Scientist: The target is a Corynebacterium antitoxin VbhA domain-containing protein: MYTLENAPLNPDTLESLKLIVNSIRFPNEEIPPETIHEFVLLALGEMSQEEVMERFNERMETERQKASAIAE
The starting antibody Fv is: VH: EVQLVESGGALVQPGRSLRLSCAASGFTYGYFIDHWVRQAPGKGLEWVSGIGPYGSNTGYADSVKGRFTISRDNAKNSLYLQVNSLRAEDTALYYCVKRVLLVRENNSLDYPLQYWGQGTLVTVSS VL: DIVMTQFPLSLPVTPGEPASISCRSSQSLRFSDGVDLLDWYLQKPGQSPQLLIYLASNLFSGVPDRFSGSGSGTDFTLKISRVEAEDVGVYYCMQSLTLHTFGQGTRLEIK

Predicted starting complex, target first:
Amino acid sequence: MYTLENAPLNPDTLESLKLIVNSIRFPNEEIPPETIHEFVLLALGEMSQEEVMERFNERMETERQKASAIAE
Amino acid sequence: EVQLVESGGALVQPGRSLRLSCAASGFTYGYFIDHWVRQAPGKGLEWVSGIGPYGSNTGYADSVKGRFTISRDNAKNSLYLQVNSLRAEDTALYYCVKRVLLVRENNSLDYPLQYWGQGTLVTVSS
Amino acid sequence: DIVMTQFPLSLPVTPGEPASISCRSSQSLRFSDGVDLLDWYLQKPGQSPQLLIYLASNLFSGVPDRFSGSGSGTDFTLKISRVEAEDVGVYYCMQSLTLHTFGQGTRLEIK
Repeated sequence: MYTLENAPLNPDTLESLKLIVNSIRFPNEEIPPETIHEFVLLALGEMSQEEVMERFNERMETERQKASAIAE
Repeated sequence: EVQLVESGGALVQPGRSLRLSCAASGFTYGYFIDHWVRQAPGKGLEWVSGIGPYGSNTGYADSVKGRFTISRDNAKNSLYLQVNSLRAEDTALYYCVKRVLLVRENNSLDYPLQYWGQGTLVTVSS
Repeated sequence: DIVMTQFPLSLPVTPGEPASISCRSSQSLRFSDGVDLLDWYLQKPGQSPQLLIYLASNLFSGVPDRFSGSGSGTDFTLKISRVEAEDVGVYYCMQSLTLHTFGQGTRLEIK
């Protein structure tokens, strides 16, 4: 699993990815490691944008269901 | 073309409630962080509330905490702000702000686009 | 809470001249990854605000390159190398480290 620390990306691409991660971070939650991994795969050309969005939508639905269950 | 249209603002008495809505169109995908920002007449911008990408993480300014509730319905592409126990100091133009991570056609990742609506006016007057 | 202070509050400028707007935060805006969580916005007369600079120094898409941002930690500066008539409006800095807070605004006017 790639992280911001181990990603095989050139420095300019890595810096851009850091900015994107900071733009979608919300104060109450860390960005899932899977999201960062998939962003690295997208930047490497190893995952398509369609696949990234499909996985995001699946995780978003899972997190919404989890939040609903906790509120009960 | 991306558009954000707010609605639900009205003239109301103190203590009343309103539900503000923001309808978004022109999006087919995205990692969304949405906000409400308000501006009292002749005053500066004040951040009011935000909701994270998964819809489960929310934040509020101290001035509205406990009275306002943000929510989002991704199926309807809509953002909401339930505003309860309204006070004179809540009088403002309320903007919907949507931050959208768009993945470029060439599989590159770029800084999220940011969109603002035109605002919906809430006036709280005795 | 983080307090955001802008200076000056009013900035009359002659077209073609440079302009500089300062923003100071009550605590460092630097996140643990070294990124400063400070954005700049412009609200033109009668319009909704628009993003100019994100994360201290990055020019947002479509913004003219006469705009630039600099600074780190607690002290940030927005510069316009040559002011044009369309640059009139109120400029706000905004921190994103703990929720969000706008500065009080700097009104840029043509004198």
Where do they meet?

Colleague: VH covers a hydrophobic helical surface around target I20, I24, F39 and F56, plus the loop bearing F26. VL lies beside target L19, N22, R25 and P27. Antibody residues carry VH or VL, unlabelled residues are the target's, and numbering is sequential along each chain. All structures and outcomes here are model predictions, untested by experiment.

Scientist: The starting design is our reference. VH Y54, in CDR-H2, contacts P32, F56, R59, M60 and E63. Does binding get worse or better with VH Y54G?

Colleague: Much worse, most likely. No reliable pose emerges. Glycine has no side chain to cover that broad patch, which probably explains the loss.

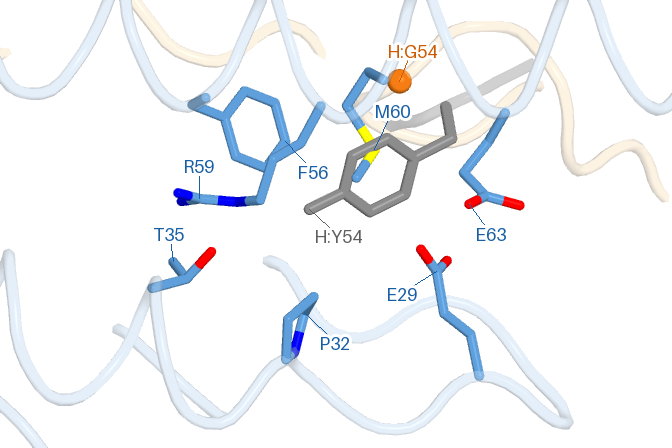
VH Y54G near target P32, F56 and M60, with the old side chain gray, the new residue orange and target residues blue. The close-ups each come from a single predicted structure, whose polar contacts are dashed; a bond that most other predictions lack is treated as absent in the text.

Scientist: VH I33, in CDR-H1, rests against I24 and F26. With VH I33V, would the complex be more or less stable?

Colleague: Less stable, the prediction says. Valine keeps I24 but, one carbon smaller, apparently cannot reach F26. VH Y54 also loses R59 and E63.

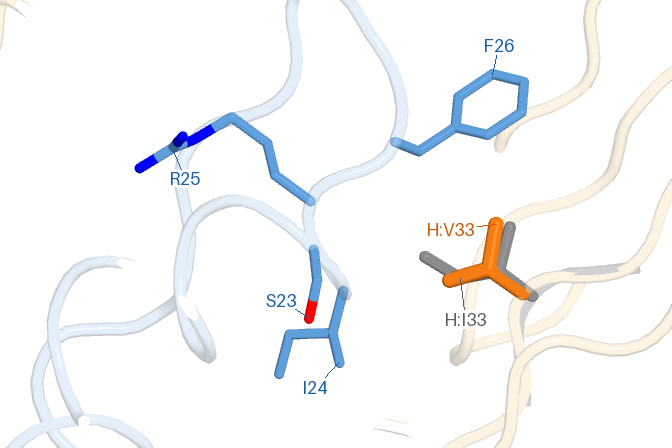
VH I33V beside target I24 and F26.

Scientist: In CDR-H1, VH Y29 touches M53, and VH Y31 touches I24, T35, F39 and F56. Briefly: VH Y29K/Y31S/Y54D and binding?

Colleague: Predicted to impair it severely, leaving no dependable pose. Replacing three aromatic rings with polar groups probably strips away hydrophobic packing, though their shares can't be separated.

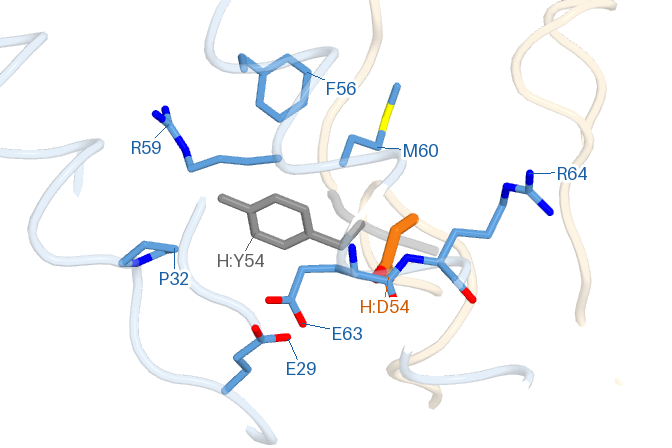
VH Y54D near target P32, F56 and E63, with the variant laid onto the earlier pose.

Scientist: Evaluate VH Y31S alone, replacing the ring against F39 and F56: better binder, worse binder, or equivalent?

Colleague: A worse binder, as modelled. Serine only grazes F56, and VH L109 loses F39. VH Y29 and VH F32 gain contacts, but these seem not to replace the ring.

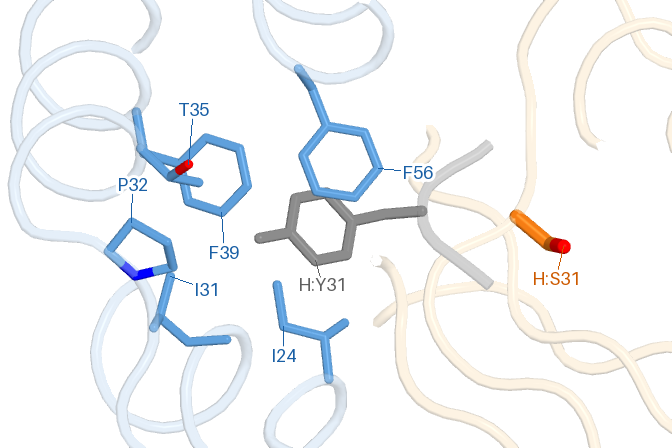
VH Y31S with target I24, T35, F39 and F56.

Scientist: VH L109, in CDR-H3, contacts L17, I20, F39 and L42, while VL D33, in CDR-L1, hydrogen-bonds to N22. Rate VH Y31D/L109F with VL D33T for affinity.

Colleague: Negative, most likely. The pose is too uncertain to interpret. A charge in VH Y31's hydrophobic surroundings could be costly, but no edit is isolated.

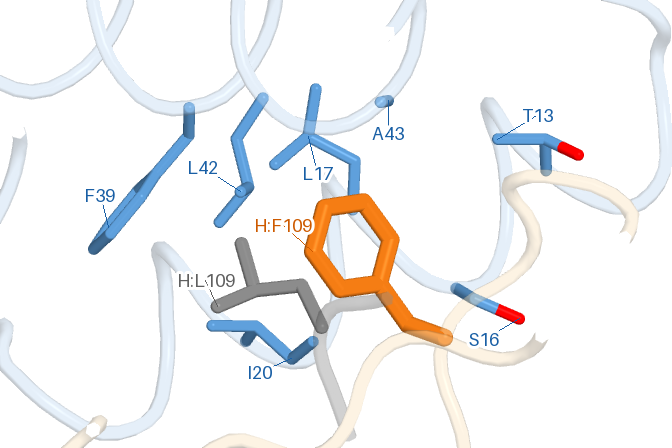
VH L109F among target L17, I20, F39 and L42.

Scientist: In CDR-L1, VL F31 lies against R25 and VL L37 against N22. After VL F31W/L37V, plus VH L109I at that same hydrophobic patch, how well does it bind?

Colleague: Probably less well than the reference. Isoleucine contacts I20 and A43 but loses L17, F39 and L42, and VH L101 loses I20. Tryptophan keeps R25, while valine merely brushes N22 and R25. Thinner packing overall may be responsible.

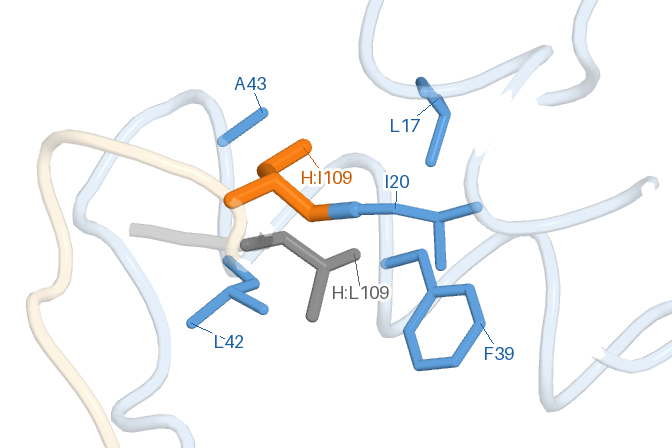
VH L109I with target L17, I20, F39, L42 and A43.

Scientist: Back to the tyrosine over P32 and F56. Does VH Y54S make binding worse or better?

Colleague: Worse, most likely. Serine hydrogen-bonds to E29 through both backbone and side chain, but the ring's packing is gone. Those bonds may explain why it fares less badly than glycine.

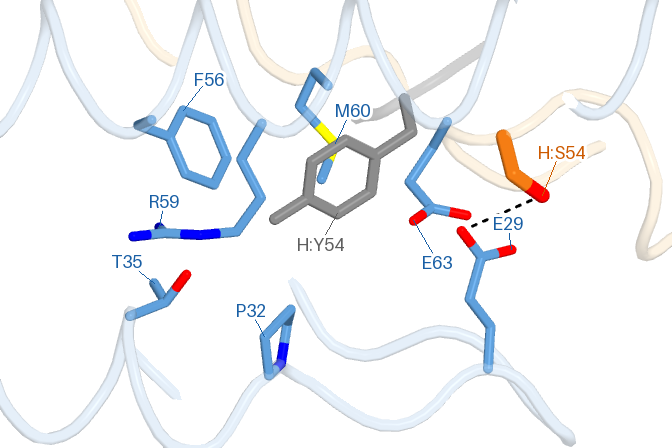
VH Y54S near target E29, P32 and F56.

Scientist: VH I33 touches I24 and F26, VH Y54 spans P32 and the F56 helix, and VH G55 has no steady contact. Would VH I33L/Y54F/G55E make the complex more or less stable?

Colleague: More stable, by prediction, so this becomes the reference. Leucine keeps I24 and F26. Phenylalanine settles against I24, E29, I31, P32 and T35, and both it and the glutamate make backbone hydrogen bonds with E29, although the glutamate brings like charges close. VH W47 gains F26 and VH P53 gains I24, while a few contacts elsewhere disappear. A snugger fit around the target loop may help, but no single edit can take the credit.

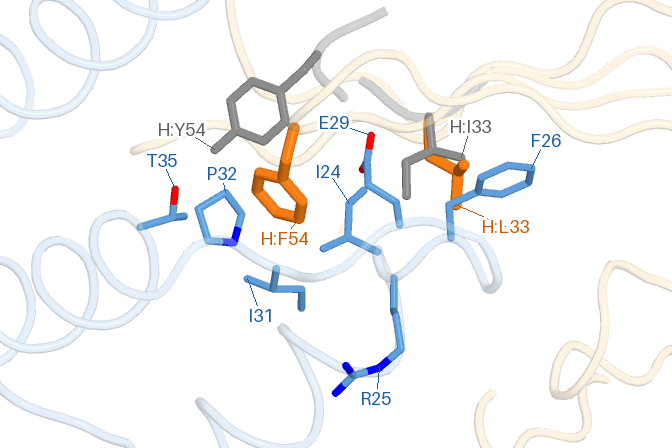
VH Y54F and VH I33L near target I24, F26, I31 and P32, with the old binder laid onto the new pose.

Scientist: VH Y111, in CDR-H3, leans on S23. Briefly: VH Y111H and binding?

Colleague: Expected to improve it, and the edit joins the reference. Histidine makes only a glancing contact with I20, so the contacts don't explain the gain.

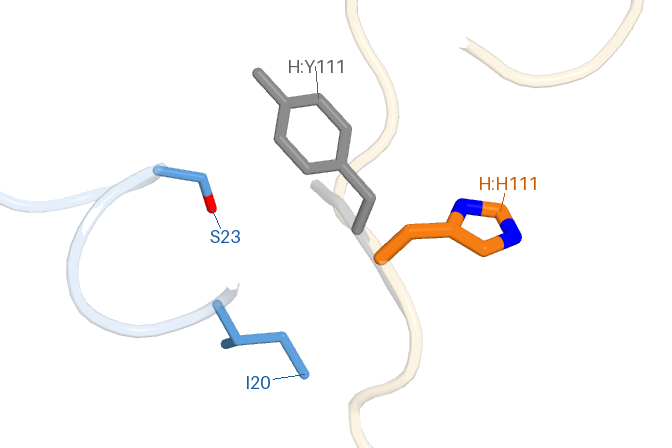
VH Y111H near target I20 and S23.

Scientist: VH G30 skims M53 and F56, VH S56 hydrogen-bonds to E29, and VH V103, in CDR-H3, contacts L42, Q49, V52 and M53. How does VH G30N/S56G/V103L compare?

Colleague: It is a worse binder in the model. Asparagine adds no contact, glycine bonds to E29 through its backbone, and leucine loses L42, which VH N107 picks up. Leucine may fit less neatly, but the edits are confounded.

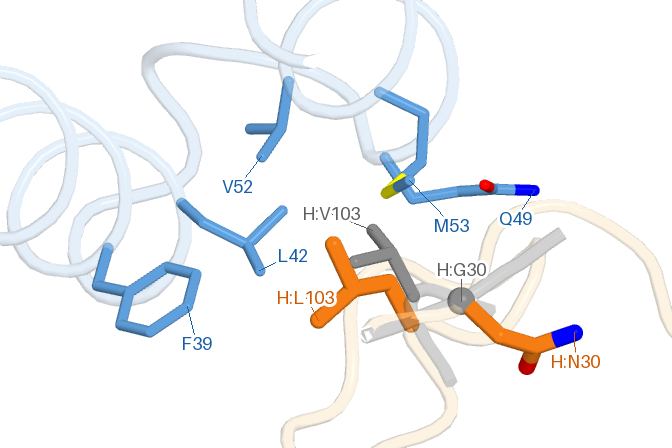
VH V103L and VH G30N with target L42, Q49, V52 and M53.

Scientist: VH D110, in CDR-H3, just brushes I20. Is VH D110F positive, negative or null for affinity?

Colleague: Negative, most likely. The ring reaches L17 and A43, and VH Y31 regains T35, so lost contacts aren't the explanation. Perhaps aspartate better supports the loop's shape.

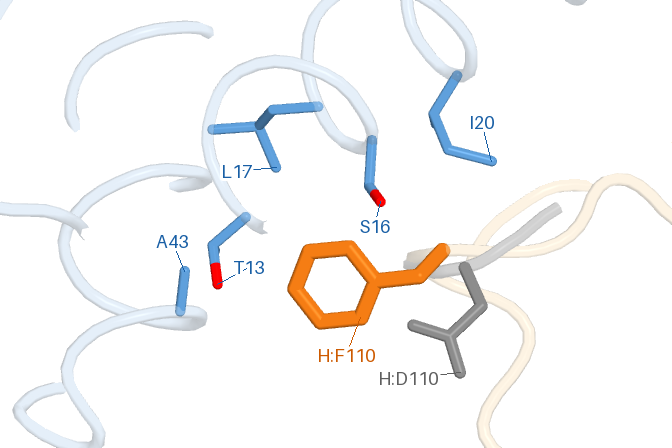
VH D110F near target L17, I20 and A43.

Scientist: VH G30 and VH D110 make only light contact, while VH V103 sits between L42 and M53. How well does VH G30N/V103L/D110F bind?

Colleague: Probably far less well. Phenylalanine spreads across I20, F39, L42, Q49, V52 and M53, while leucine keeps only Q49 and asparagine grazes M53. VH Y31 loses F39. The new ring seems to displace existing packing.

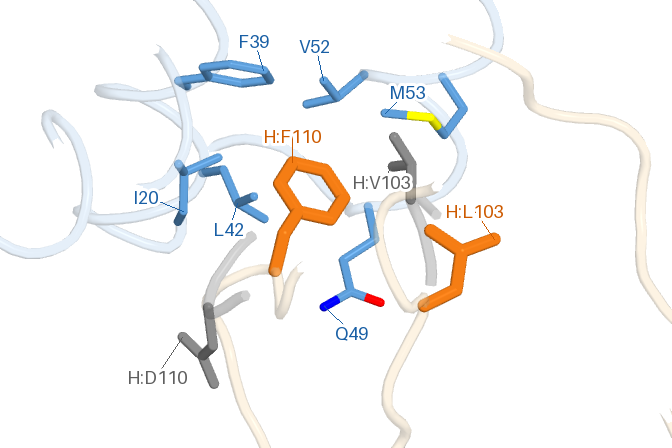
VH D110F and VH V103L near target F39, L42 and M53, with the old binder laid onto the new pose.

Scientist: VL V35, in CDR-L1, nestles against K18 and N22. Is binding worse or better with VL V35R?

Colleague: Much worse, most likely. Arginine forms a salt bridge with E15 and contacts L19 and N22, but VL D33 loses its hold on K18 and VL L37 loses N22. A long, positive side chain beside K18 may unseat the loop.

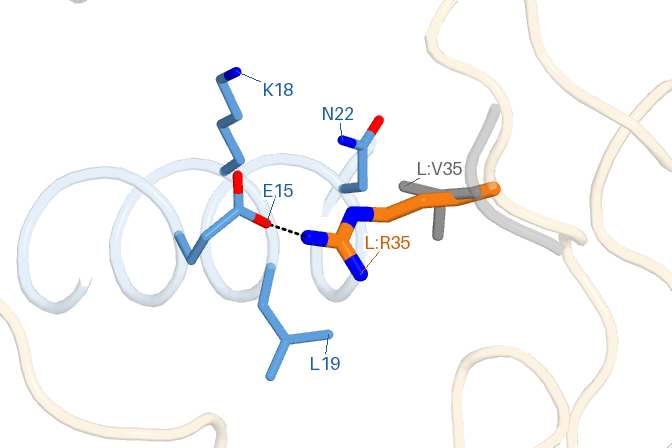
VL V35R with target E15, K18, L19 and N22.

Scientist: VH P53, in CDR-H2, presses on I24. Would VH P53G leave the complex more or less stable?

Colleague: Far less stable, as computed. Glycine loses I24 and hardly reaches E29 or F56, though its neighbours find new contacts. Proline probably provides both packing and loop rigidity.

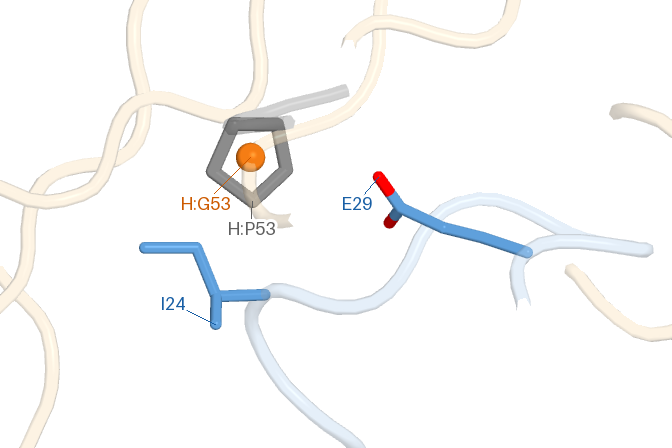
VH P53G near target I24 and E29.

Scientist: Now replace that proline together with the valine on L42 and the aspartate near I20. Briefly: VH P53G/V103L/D110F and binding?

Colleague: Predicted to impair it. Glycine again loses I24, and leucine keeps just Q49 and M53. Phenylalanine contacts S16, L17, I20, L42 and A43, with a backbone hydrogen bond to S16. It is unclear why the drop is smaller than with VH P53G alone.

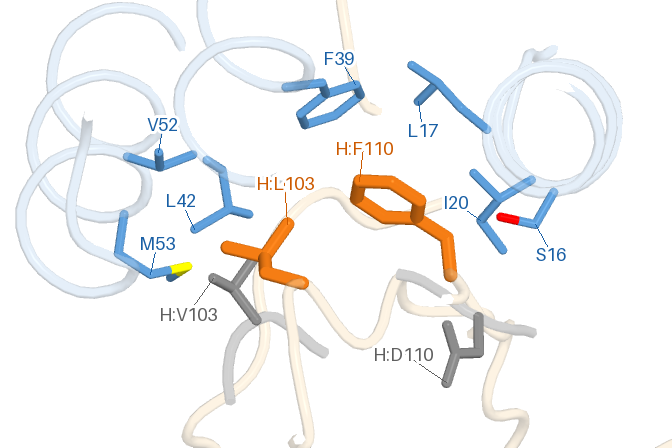
VH D110F and VH V103L with target L17, I20, L42 and M53.

Scientist: VH P112, in CDR-H3, rests on S23, while VH G30 skims M53 and F56, and VH D110 skims I20. Evaluate VH G30N/D110F/P112L.

Colleague: A much worse binder, by prediction. Leucine keeps S23, phenylalanine contacts L17, I20 and L42, and asparagine grazes M53. These contacts don't account for it, though removing proline and glycine could reshape the loops.

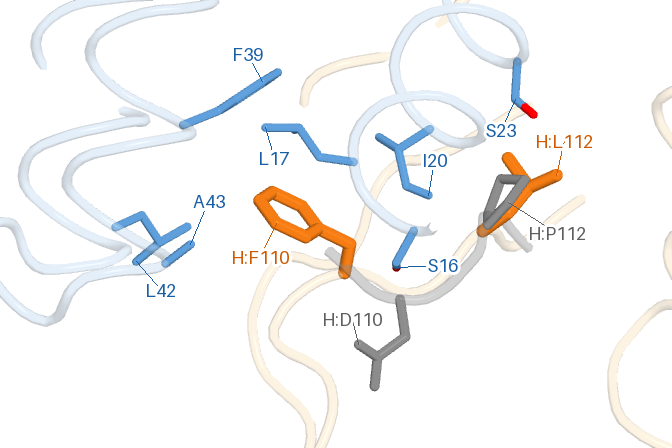
VH D110F and VH P112L near target I20, S23 and L42.

Scientist: Which design comes out best overall?

Colleague: The one carrying VH I33L/Y54F/G55E/Y111H: VH: EVQLVESGGALVQPGRSLRLSCAASGFTYGYFLDHWVRQAPGKGLEWVSGIGPFESNTGYADSVKGRFTISRDNAKNSLYLQVNSLRAEDTALYYCVKRVLLVRENNSLDHPLQYWGQGTLVTVSS VL: DIVMTQFPLSLPVTPGEPASISCRSSQSLRFSDGVDLLDWYLQKPGQSPQLLIYLASNLFSGVPDRFSGSGSGTDFTLKISRVEAEDVGVYYCMQSLTLHTFGQGTRLEIK
It is predicted to bind far better than the start, with moderate confidence in its interface.

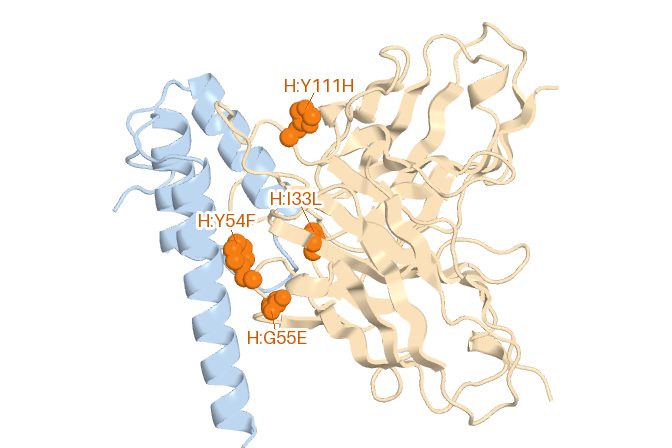
The final complex, target pale blue and binder pale orange, with side chains that differ from the start as orange spheres.

Scientist: So what does this target want from a binder?

Colleague: The predictions favor aromatic rings at VH 31, against F39, M53 and F56, and at VH 54, against I31, P32, T35 and F56. They favor an aliphatic side chain at VH 33 long enough to span I24 and F26, and proline at VH 53. VH L101, VH V103 and VH L109 cover the surface around I20, F39 and L42, and histidine is preferred to tyrosine at VH 111.

Polar contacts line the rim. In the final model, VH E55 pairs with R64, VH S56 bonds to E29, and VL D33 bonds to K18 and N22, beside the compact VL V35.

The predictions argue against small or polar replacements for the two rings, glycine at VH 53, phenylalanine at VH 110 and arginine at VL 35. Here, a new salt bridge or extra hydrophobic contact doesn't appear to repay disturbing the existing fit.